Biochemist: The target is a HIRAN domain-containing protein from Pseudomonadota: MLALLLGAGIASAQEQLTEAKVLLQSSRVAGFRYYEGRKLWPSMQLKDNLTLVREADNTYDANAVRVEWQGHKLGYVPRAENTALARFMDHGQHMEARITALSKDKRRGRWIEFDVYLSH

The starting design is a 94-residue minibinder: DEYAPYKLVIETSSGLKMESPVKYKDGKLYIDGLLVDQKTGKSKRLIAVAKNADEDNLIEMILKVGTAMSKYIQKNPDLSEPEEKLEFDVKDLQ

Predicted starting complex, target first:
């Protein structure tokens, strides 16, 4: 009985991962060097979940979308790429974001790339 | 013949994955993707056409068709054939 209850919970969560999603865009995190991302970079892994936060009251960019990892600010969706995403978020669409690349270079420093998905 | 700026992504719990560009033309969605078993590397080309798709709700149409395809893949996980053609009518989809 106890083992079945534990197994049922795990199986249920795995079955929910068999859904269709729409890949909306692929981006780099803008402004990554100005926030906590450089210090946290060694702790981040491919496929890690990112949280997108709409900053509608941002006075520098009315379409600003902040990118967070485990509650830490990493930067923003690039201004050139955020208009459609901001509109989807303002209309209540559910967004998922995941790290697709962790890169570093002596000249360019550290950065990350991520994909944005829309699902039901 | 213009591709939408979006892609359809389907993943199953059994490790099958497809990522496909989407084309919309004259009320139809076109999907042409490679369904790959991530464990073995075996693959099957899936070609799908869905009629009665509303261009004004393109993302919703893609999600409806993708959901139908994912259900089909779950019921038909065999990759022995090199390709398969599917047809959908969006009016029949939830």
């Amino acid at each position: 009985m106890l083992a079945l209850l534990l197994g049922a919970g795990i199986a249920s969560a795995q079955e929910q991962l068999t859904e269709a999603k729409v890949l909306l865009q692929s981006s780099r995190v803008a402004g990554f060097r100005y926030y906590e991302g450089r210090k946290l970079w060694p702790s981040m892994q491919l496929k890690d979940n990112l949280t997108l936060v709409r900053e509608a009251d941002n006075t520098y960019d009315a379409n600003a979308v902040r990118v967070e990892w485990q509650g830490h600010k990493l930067g923003y969706v690039p201004r050139a790429e955020n208009t459609a995403l901001a509109r989807f978020m303002d209309h209540g669409q559910h967004m998922e974001a995941r790290i697709t690349a962790l890169s570093k270079d002596k000249r360019r420093g550290r950065w990350i790339e991520f994909d944005v998905y829309l699902s039901h | 013949d213009e591709y939408a700026p979006y892609k359809l992504v389907i993943e199953t719990s059994s490790g099958l994955k497809m990522e496909s560009p989407v084309k919309y033309k004259d009320g139809k969605l076109y999907i042409d993707g490679l369904l790959v078993d991530q464990k073995t590397g075996k693959s099957k080309r899936l070609i799908a056409v869905a009629k009665n798709a509303d261009e004004d709700n393109l993302i919703e149409m893609i999600l409806k068709v993708g959901t139908a395809m994912s259900k089909y893949i779950q019921k038909n996980p065999d990759l022995s054939e090199p390709e398969e053609k599917l047809e959908f009518d969006v009016k029949d989809l939830q």

Where do they meet?

Structural biologist: Along the target strand from Thr18 to Leu24, with nearby Phe88 and the stretch from Tyr117 to His120. The binder's first strand pairs with that strand through backbone hydrogen bonds, and its first helix lies alongside. All structures and binding outcomes here are computed, not measured.

Biochemist: The binder's helical Ser70 grazes target Thr18. What does alanine in its place do to engagement?

Structural biologist: Probably nothing, by the prediction, so serine stays. Ala70 and binder Thr12 both settle against Thr18, without evident benefit.

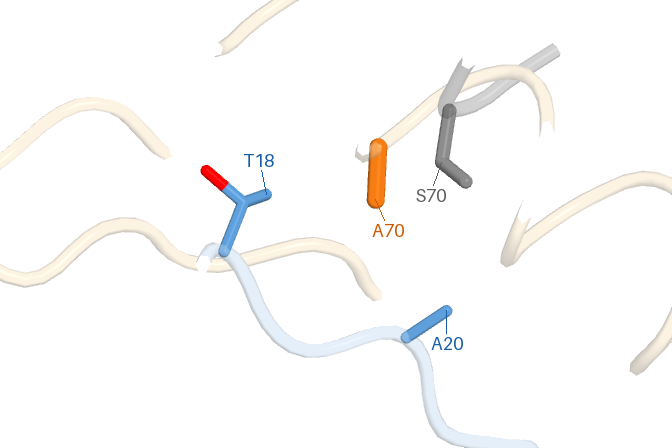
Alanine (orange) in place of Ser70 (gray) near target Thr18 and Ala20 (blue), in the colours used for all close-ups. Here and below, any dashes link polar atoms that lie close in one sampled model; some don't hold up in repeat predictions, and the text doesn't count them.

Biochemist: Binder Tyr6, in a loop, rests on target Val22 and Leu24. Is tryptophan in its place bad news for binding?

Structural biologist: Neither good nor bad, as modelled. The larger ring touches the same two residues, so its extra surface seems to add nothing.

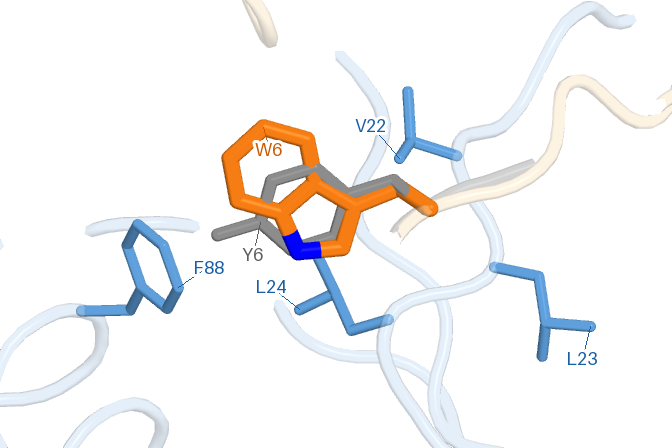
Tryptophan in place of Tyr6, with target Val22, Leu23, Leu24 and Phe88.

Biochemist: Leu8, in the binder's first strand, lightly contacts target Ala20 and Lys21. Where does a variant with proline there stand?

Structural biologist: Far behind the starting design in predicted binding. No reliable bound arrangement emerges, so I cannot describe contacts. Proline lacks an amide hydrogen and restricts the backbone, which probably distorts the pairing strand.

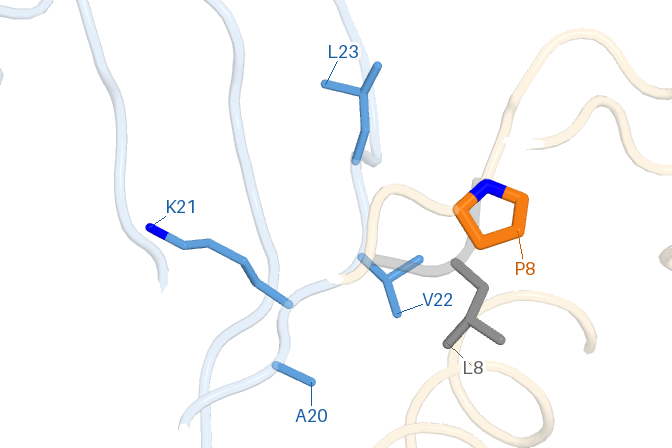
Proline in place of Leu8, with target Ala20 through Leu23.

Biochemist: Binder Lys7 lies against target Leu23 and shares a backbone hydrogen bond with it. Does leucine in its place improve or worsen binding?

Structural biologist: It worsens predicted binding. Both interactions survive, so the contacts don't explain the loss.

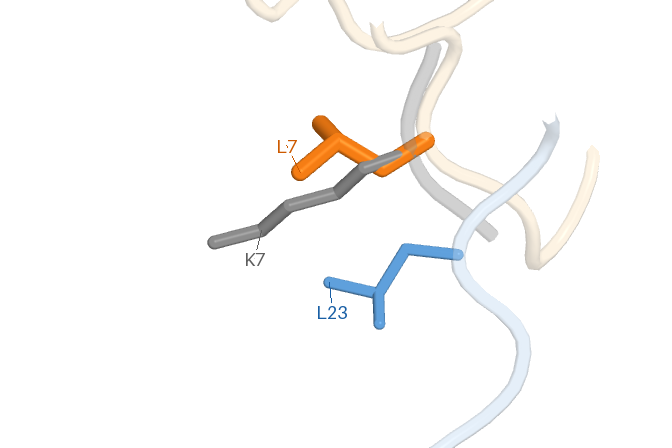
Leucine in place of Lys7, beside target Leu23.

Biochemist: Ile59, in the binder's helix, touches target Phe88 and Leu118. Does methionine in its place favour complex formation?

Structural biologist: Formation is predicted to be disfavoured. Methionine keeps both contacts and reaches target Val22, while binder Val9 adds packing against target Lys21. Ordering a long, flexible side chain may cost more than those contacts return.

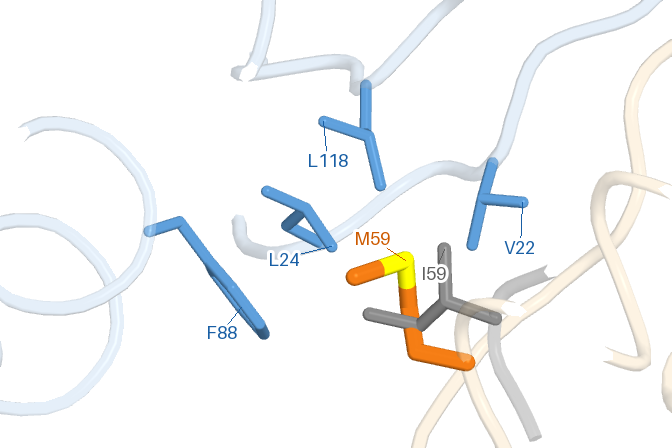
Methionine in place of Ile59, with target Val22, Leu24, Phe88 and Leu118.

Biochemist: I only have budget for variants that improve binding. Thr12, in the binder's strand, just brushes target Thr18. Does serine in its place qualify?

Structural biologist: It qualifies: predicted binding goes up, and this becomes the working design. Ser12 sits against Thr18, and binder Gln74 gains a hydrogen bond to that residue's backbone. Removing threonine's branching methyl may let strand and helix settle closer to the target.

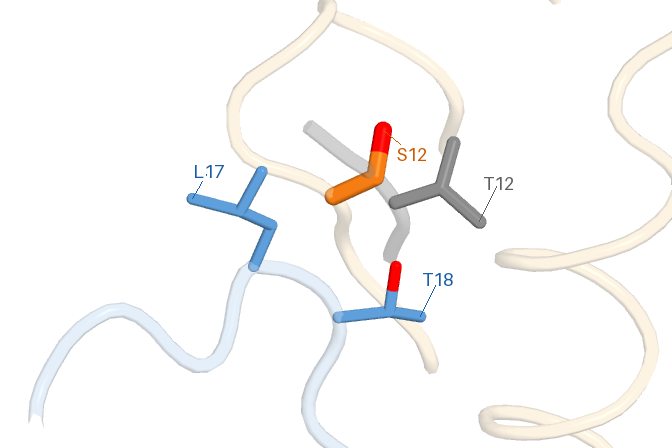
Serine in place of Thr12, with target Leu17 and Thr18.

Biochemist: The binder's helical Ile62 contacts target Val22. Predict the consequence of valine in its place.

Structural biologist: Probably no change in engagement, so isoleucine stays. Valine still reaches Val22, suggesting the extra carbon is dispensable, and binder Ser14 picks up a contact with target Gln16.

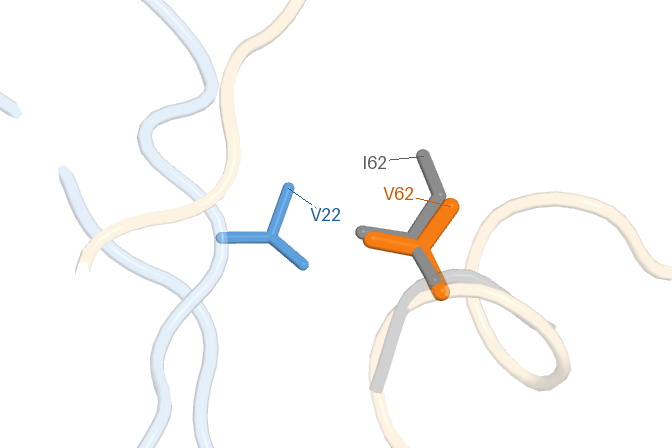
Valine in place of Ile62, beside target Val22.

Biochemist: Binder Glu11 pairs with the backbone of target Glu19 and forms salt bridges with target Lys21 and Arg98. Is tyrosine in its place bad news?

Structural biologist: Yes, for predicted binding. The backbone bond survives, but neutral tyrosine loses both salt bridges, a likely cause. Binder Gln74 also loses its bond to target Thr18, although binder Thr67 gains one to target His120.

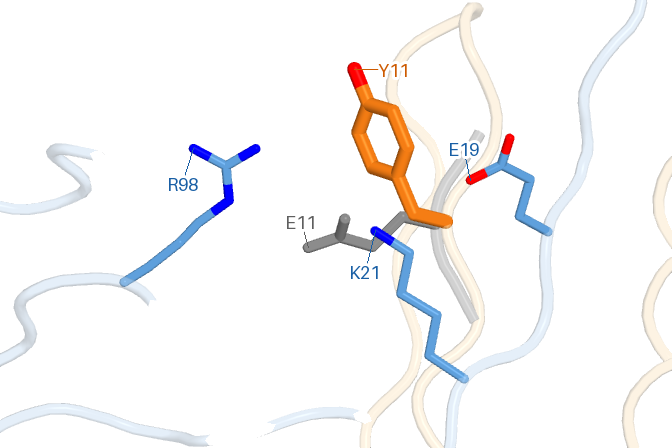
Tyrosine in place of Glu11, with target Glu19, Lys21 and Arg98.

Biochemist: Ile10, in the binder's strand, covers target Ala20. Where does asparagine in its place stand against the working design?

Structural biologist: Behind it, as computed. Asparagine only skims target Glu19 and Ala20, and the links from binder Glu11 to target Arg98 and binder Gln74 to target Thr18 disappear. A polar amide is probably a poor cover for alanine's methyl group.

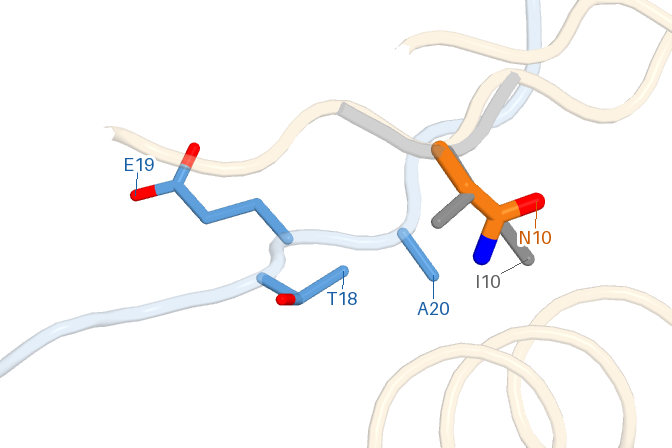
Asparagine in place of Ile10, with target Thr18, Glu19 and Ala20.

Biochemist: At that same contact with target Ala20, does tyrosine in place of Ile10 improve or worsen binding?

Structural biologist: It worsens predicted binding greatly. Tyrosine leaves Ala20 to touch and hydrogen-bond with target Glu19. Binder Ser12 and Ser70 lose their packing against target Thr18, and binder Ser13 loses its backbone bond to target Leu17. The ring seems too bulky, prying this end of the interface apart.

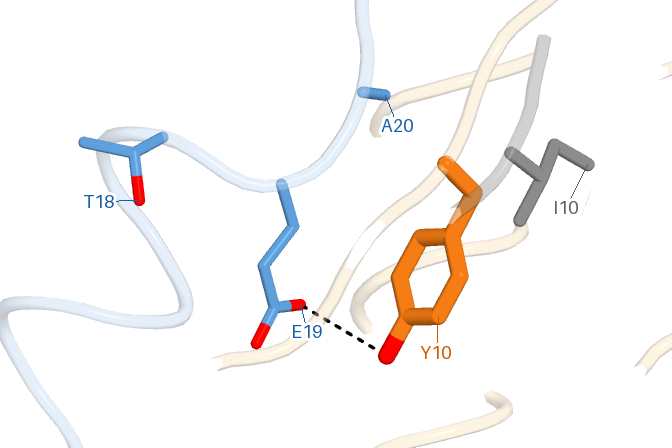
Tyrosine in place of Ile10, with target Thr18, Glu19 and Ala20.

Biochemist: Back to binder Ile59, against target Phe88 and Leu118. Is complex formation favoured or disfavoured by proline in its place?

Structural biologist: Strongly favoured in the prediction, and proline joins Ser12 in the working design. Pro59 nestles against target Leu24 and Phe88, and binder Thr67 gains a hydrogen bond to target His120. Binder Val9 lets go of target Tyr117, and binder Glu11 of target Arg98. The compact ring may fit this hydrophobic patch better, and it sits near the start of the helix, where proline's rigidity is often welcome.

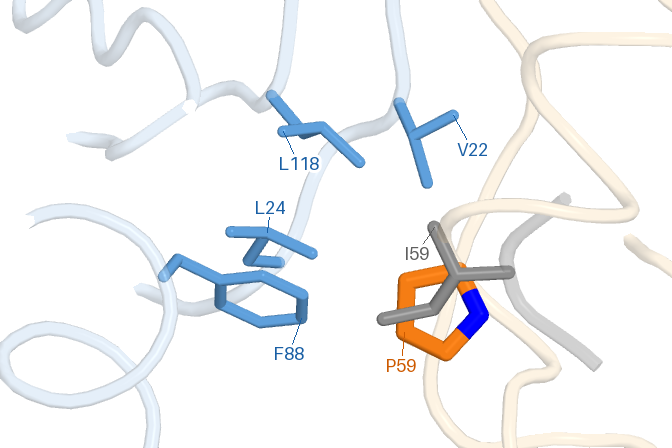
Proline in place of Ile59, with target Val22, Leu24, Phe88 and Leu118.

Biochemist: Does tyrosine in place of Pro59, which touches target Leu24 and Phe88, earn a place in my budget?

Structural biologist: It doesn't; predicted binding falls steeply. Tyrosine keeps Phe88 but trades Leu24 for target Leu118, while binder Glu11 regains its salt bridge to target Arg98. Together with methionine, this suggests compact shape matters more here than hydrophobic bulk.

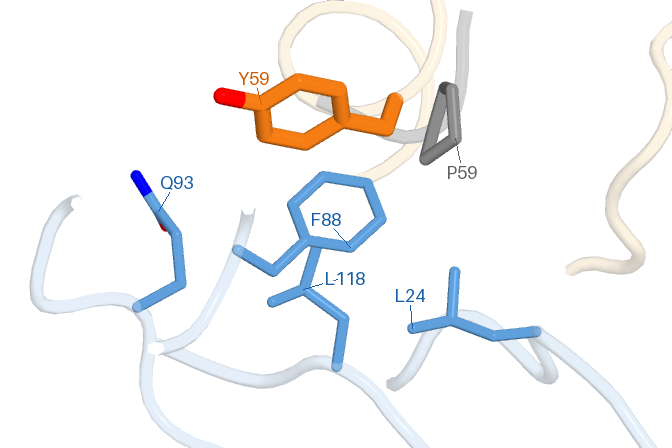
Tyrosine in place of Pro59, with target Leu24, Phe88, Gln93 and Leu118.

Biochemist: Next along the binder's helix, Glu60 leans on target Phe88. What would valine in its place mean for engagement?

Structural biologist: No change is expected, so glutamate stays. Valine makes only glancing contact with target Phe88, Gln93 and Leu118, which suggests close packing here contributes little.

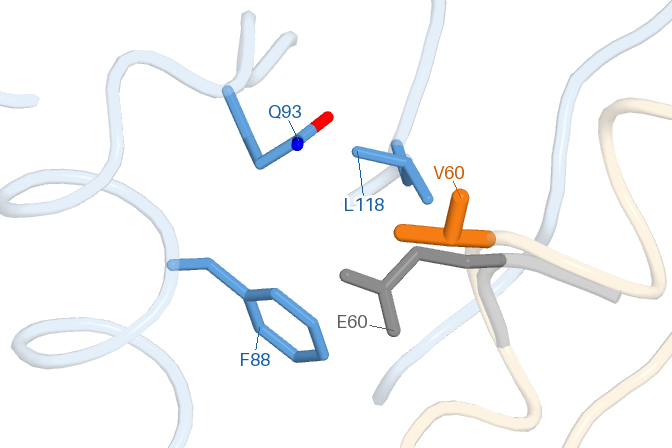
Valine in place of Glu60, with target Phe88, Gln93 and Leu118.

Biochemist: The binder's helical Lys75 has no persistent contact with the target. Is arginine in its place bad news?

Structural biologist: Neither good nor bad, in the prediction. Arginine finds no lasting partner either, and the charge is the same.

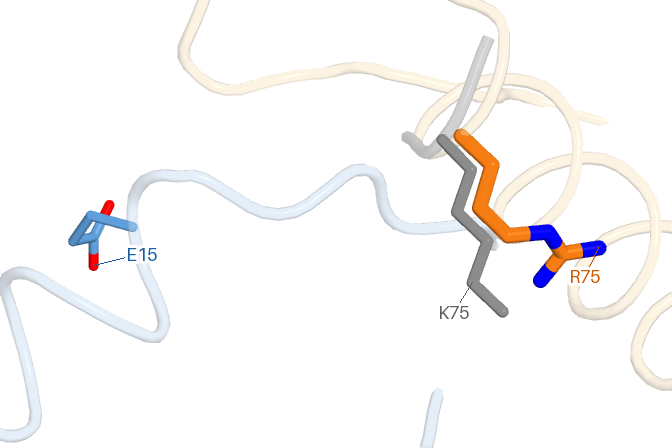
Arginine in place of Lys75, with target Glu15.

Biochemist: Binder Ser12 sits against target Thr18. How does a variant with asparagine there compare with the working design?

Structural biologist: Level in predicted binding, so serine stays. Asparagine keeps the Thr18 contact. Binder Glu11 gains a salt bridge to target Lys21, while binder Ser13 loses its backbone bond to target Leu17. Like serine, asparagine lacks threonine's branch next to the backbone, which may be what matters.

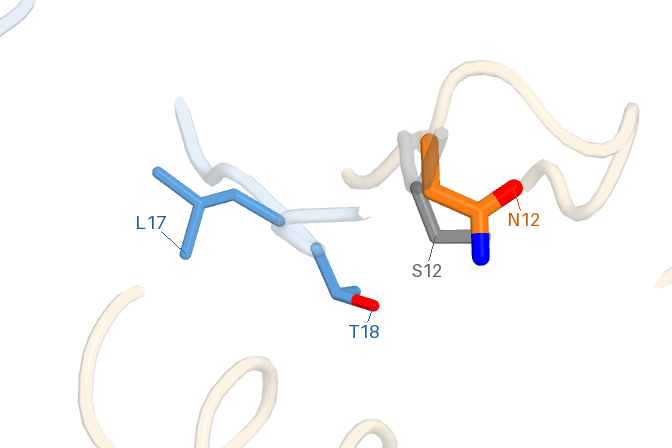
Asparagine in place of Ser12, with target Leu17 and Thr18.

Biochemist: In the present working design, binder Glu11 has just its backbone bond to target Glu19. Does tyrosine in its place now improve or worsen binding?

Structural biologist: Neither; the prediction looks neutral, and glutamate stays. Tyrosine preserves the backbone bond. The same change probably costs less here because there are no steady salt bridges to lose, so a change's effect can depend on the rest of the design.

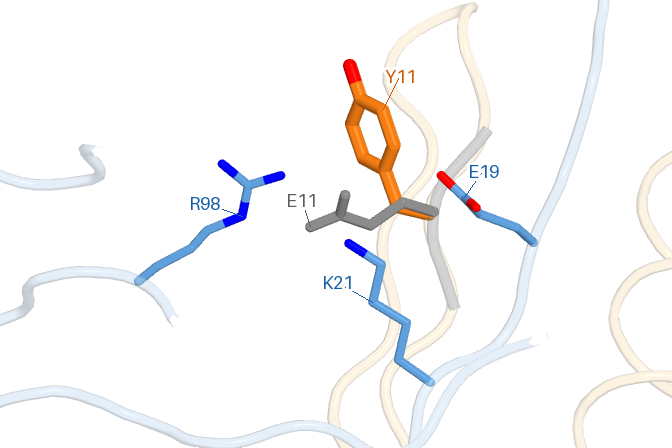
Tyrosine in place of Glu11, shown with target Glu19, Lys21 and Arg98.

Biochemist: Binder Tyr6 still rests on target Val22 and Leu24. Does glycine in its place favour or disfavour the complex?

Structural biologist: Neither; predicted formation is about the same, and tyrosine stays. Glycine hardly reaches target Val22 and Leu23, so the ring's packing appears dispensable.

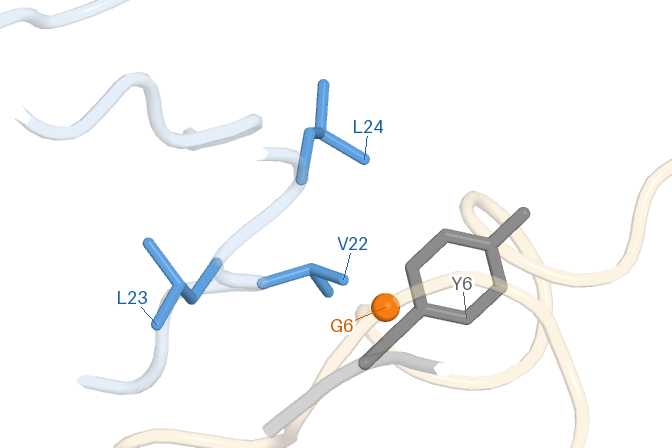
Glycine in place of Tyr6, with target Val22, Leu23 and Leu24.

Biochemist: Asn57, in a binder loop, grazes target Arg87. Does methionine in its place qualify for my budget?

Structural biologist: It doesn't; predicted binding is flat. Methionine holds no stable contact with the target, and a new contact between binder Ser14 and target Gln16 brings no apparent gain.

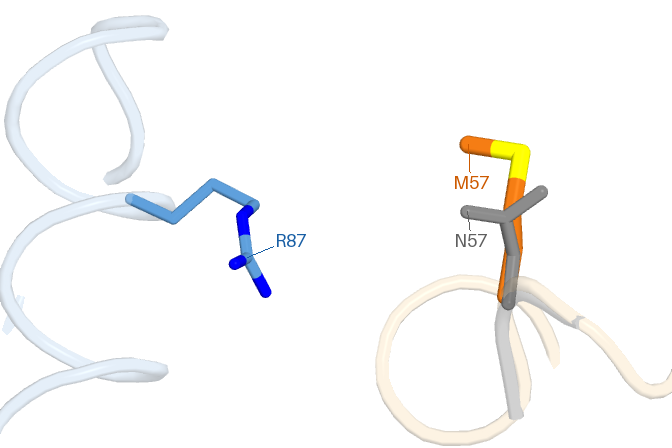
Methionine in place of Asn57, with target Arg87.

Biochemist: Which design is best overall?

Structural biologist: The one with serine in place of Thr12 and proline in place of Ile59. Its predicted binding is far better than the starting design's, and its interface is modelled with confidence. Its sequence is: DEYAPYKLVIESSSGLKMESPVKYKDGKLYIDGLLVDQKTGKSKRLIAVAKNADEDNLPEMILKVGTAMSKYIQKNPDLSEPEEKLEFDVKDLQ

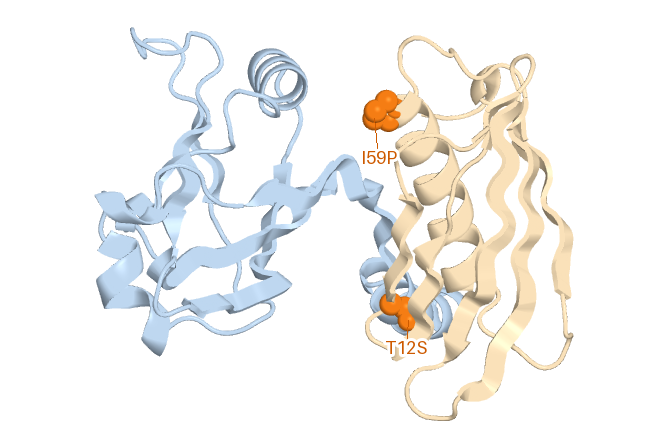
The whole final complex, with the target pale blue, the binder pale orange, and binder Ser12 and Pro59 as orange spheres.

Biochemist: So what does this target want from a binder?

Structural biologist: The predictions favour an intact strand pairing, with binder Lys7, Val9, Glu11 and Ser13 bonded to the backbones of target Leu23, Lys21, Glu19 and Leu17. Along that binder strand, they favour a medium-sized hydrophobic residue such as Ile10 over target Ala20, serine or asparagine at 12 beside target Thr18, and lysine over leucine at 7. Glutamate at 11 seems to matter when it forms salt bridges.

On the binder's helix, they favour compact Pro59 against target Leu24 and Phe88, with isoleucine or valine at 62 over target Val22. Binder Leu63 and Thr67 meet the target around His120, and binder Gln74 bonds to target Thr18, though no variant tests those three directly. Binder positions 6, 57, 60, 70 and 75 tolerate the changes tried, without gain.

The predictions argue against proline within the pairing strand, asparagine or a bulky ring at 10, and long or aromatic side chains at 59.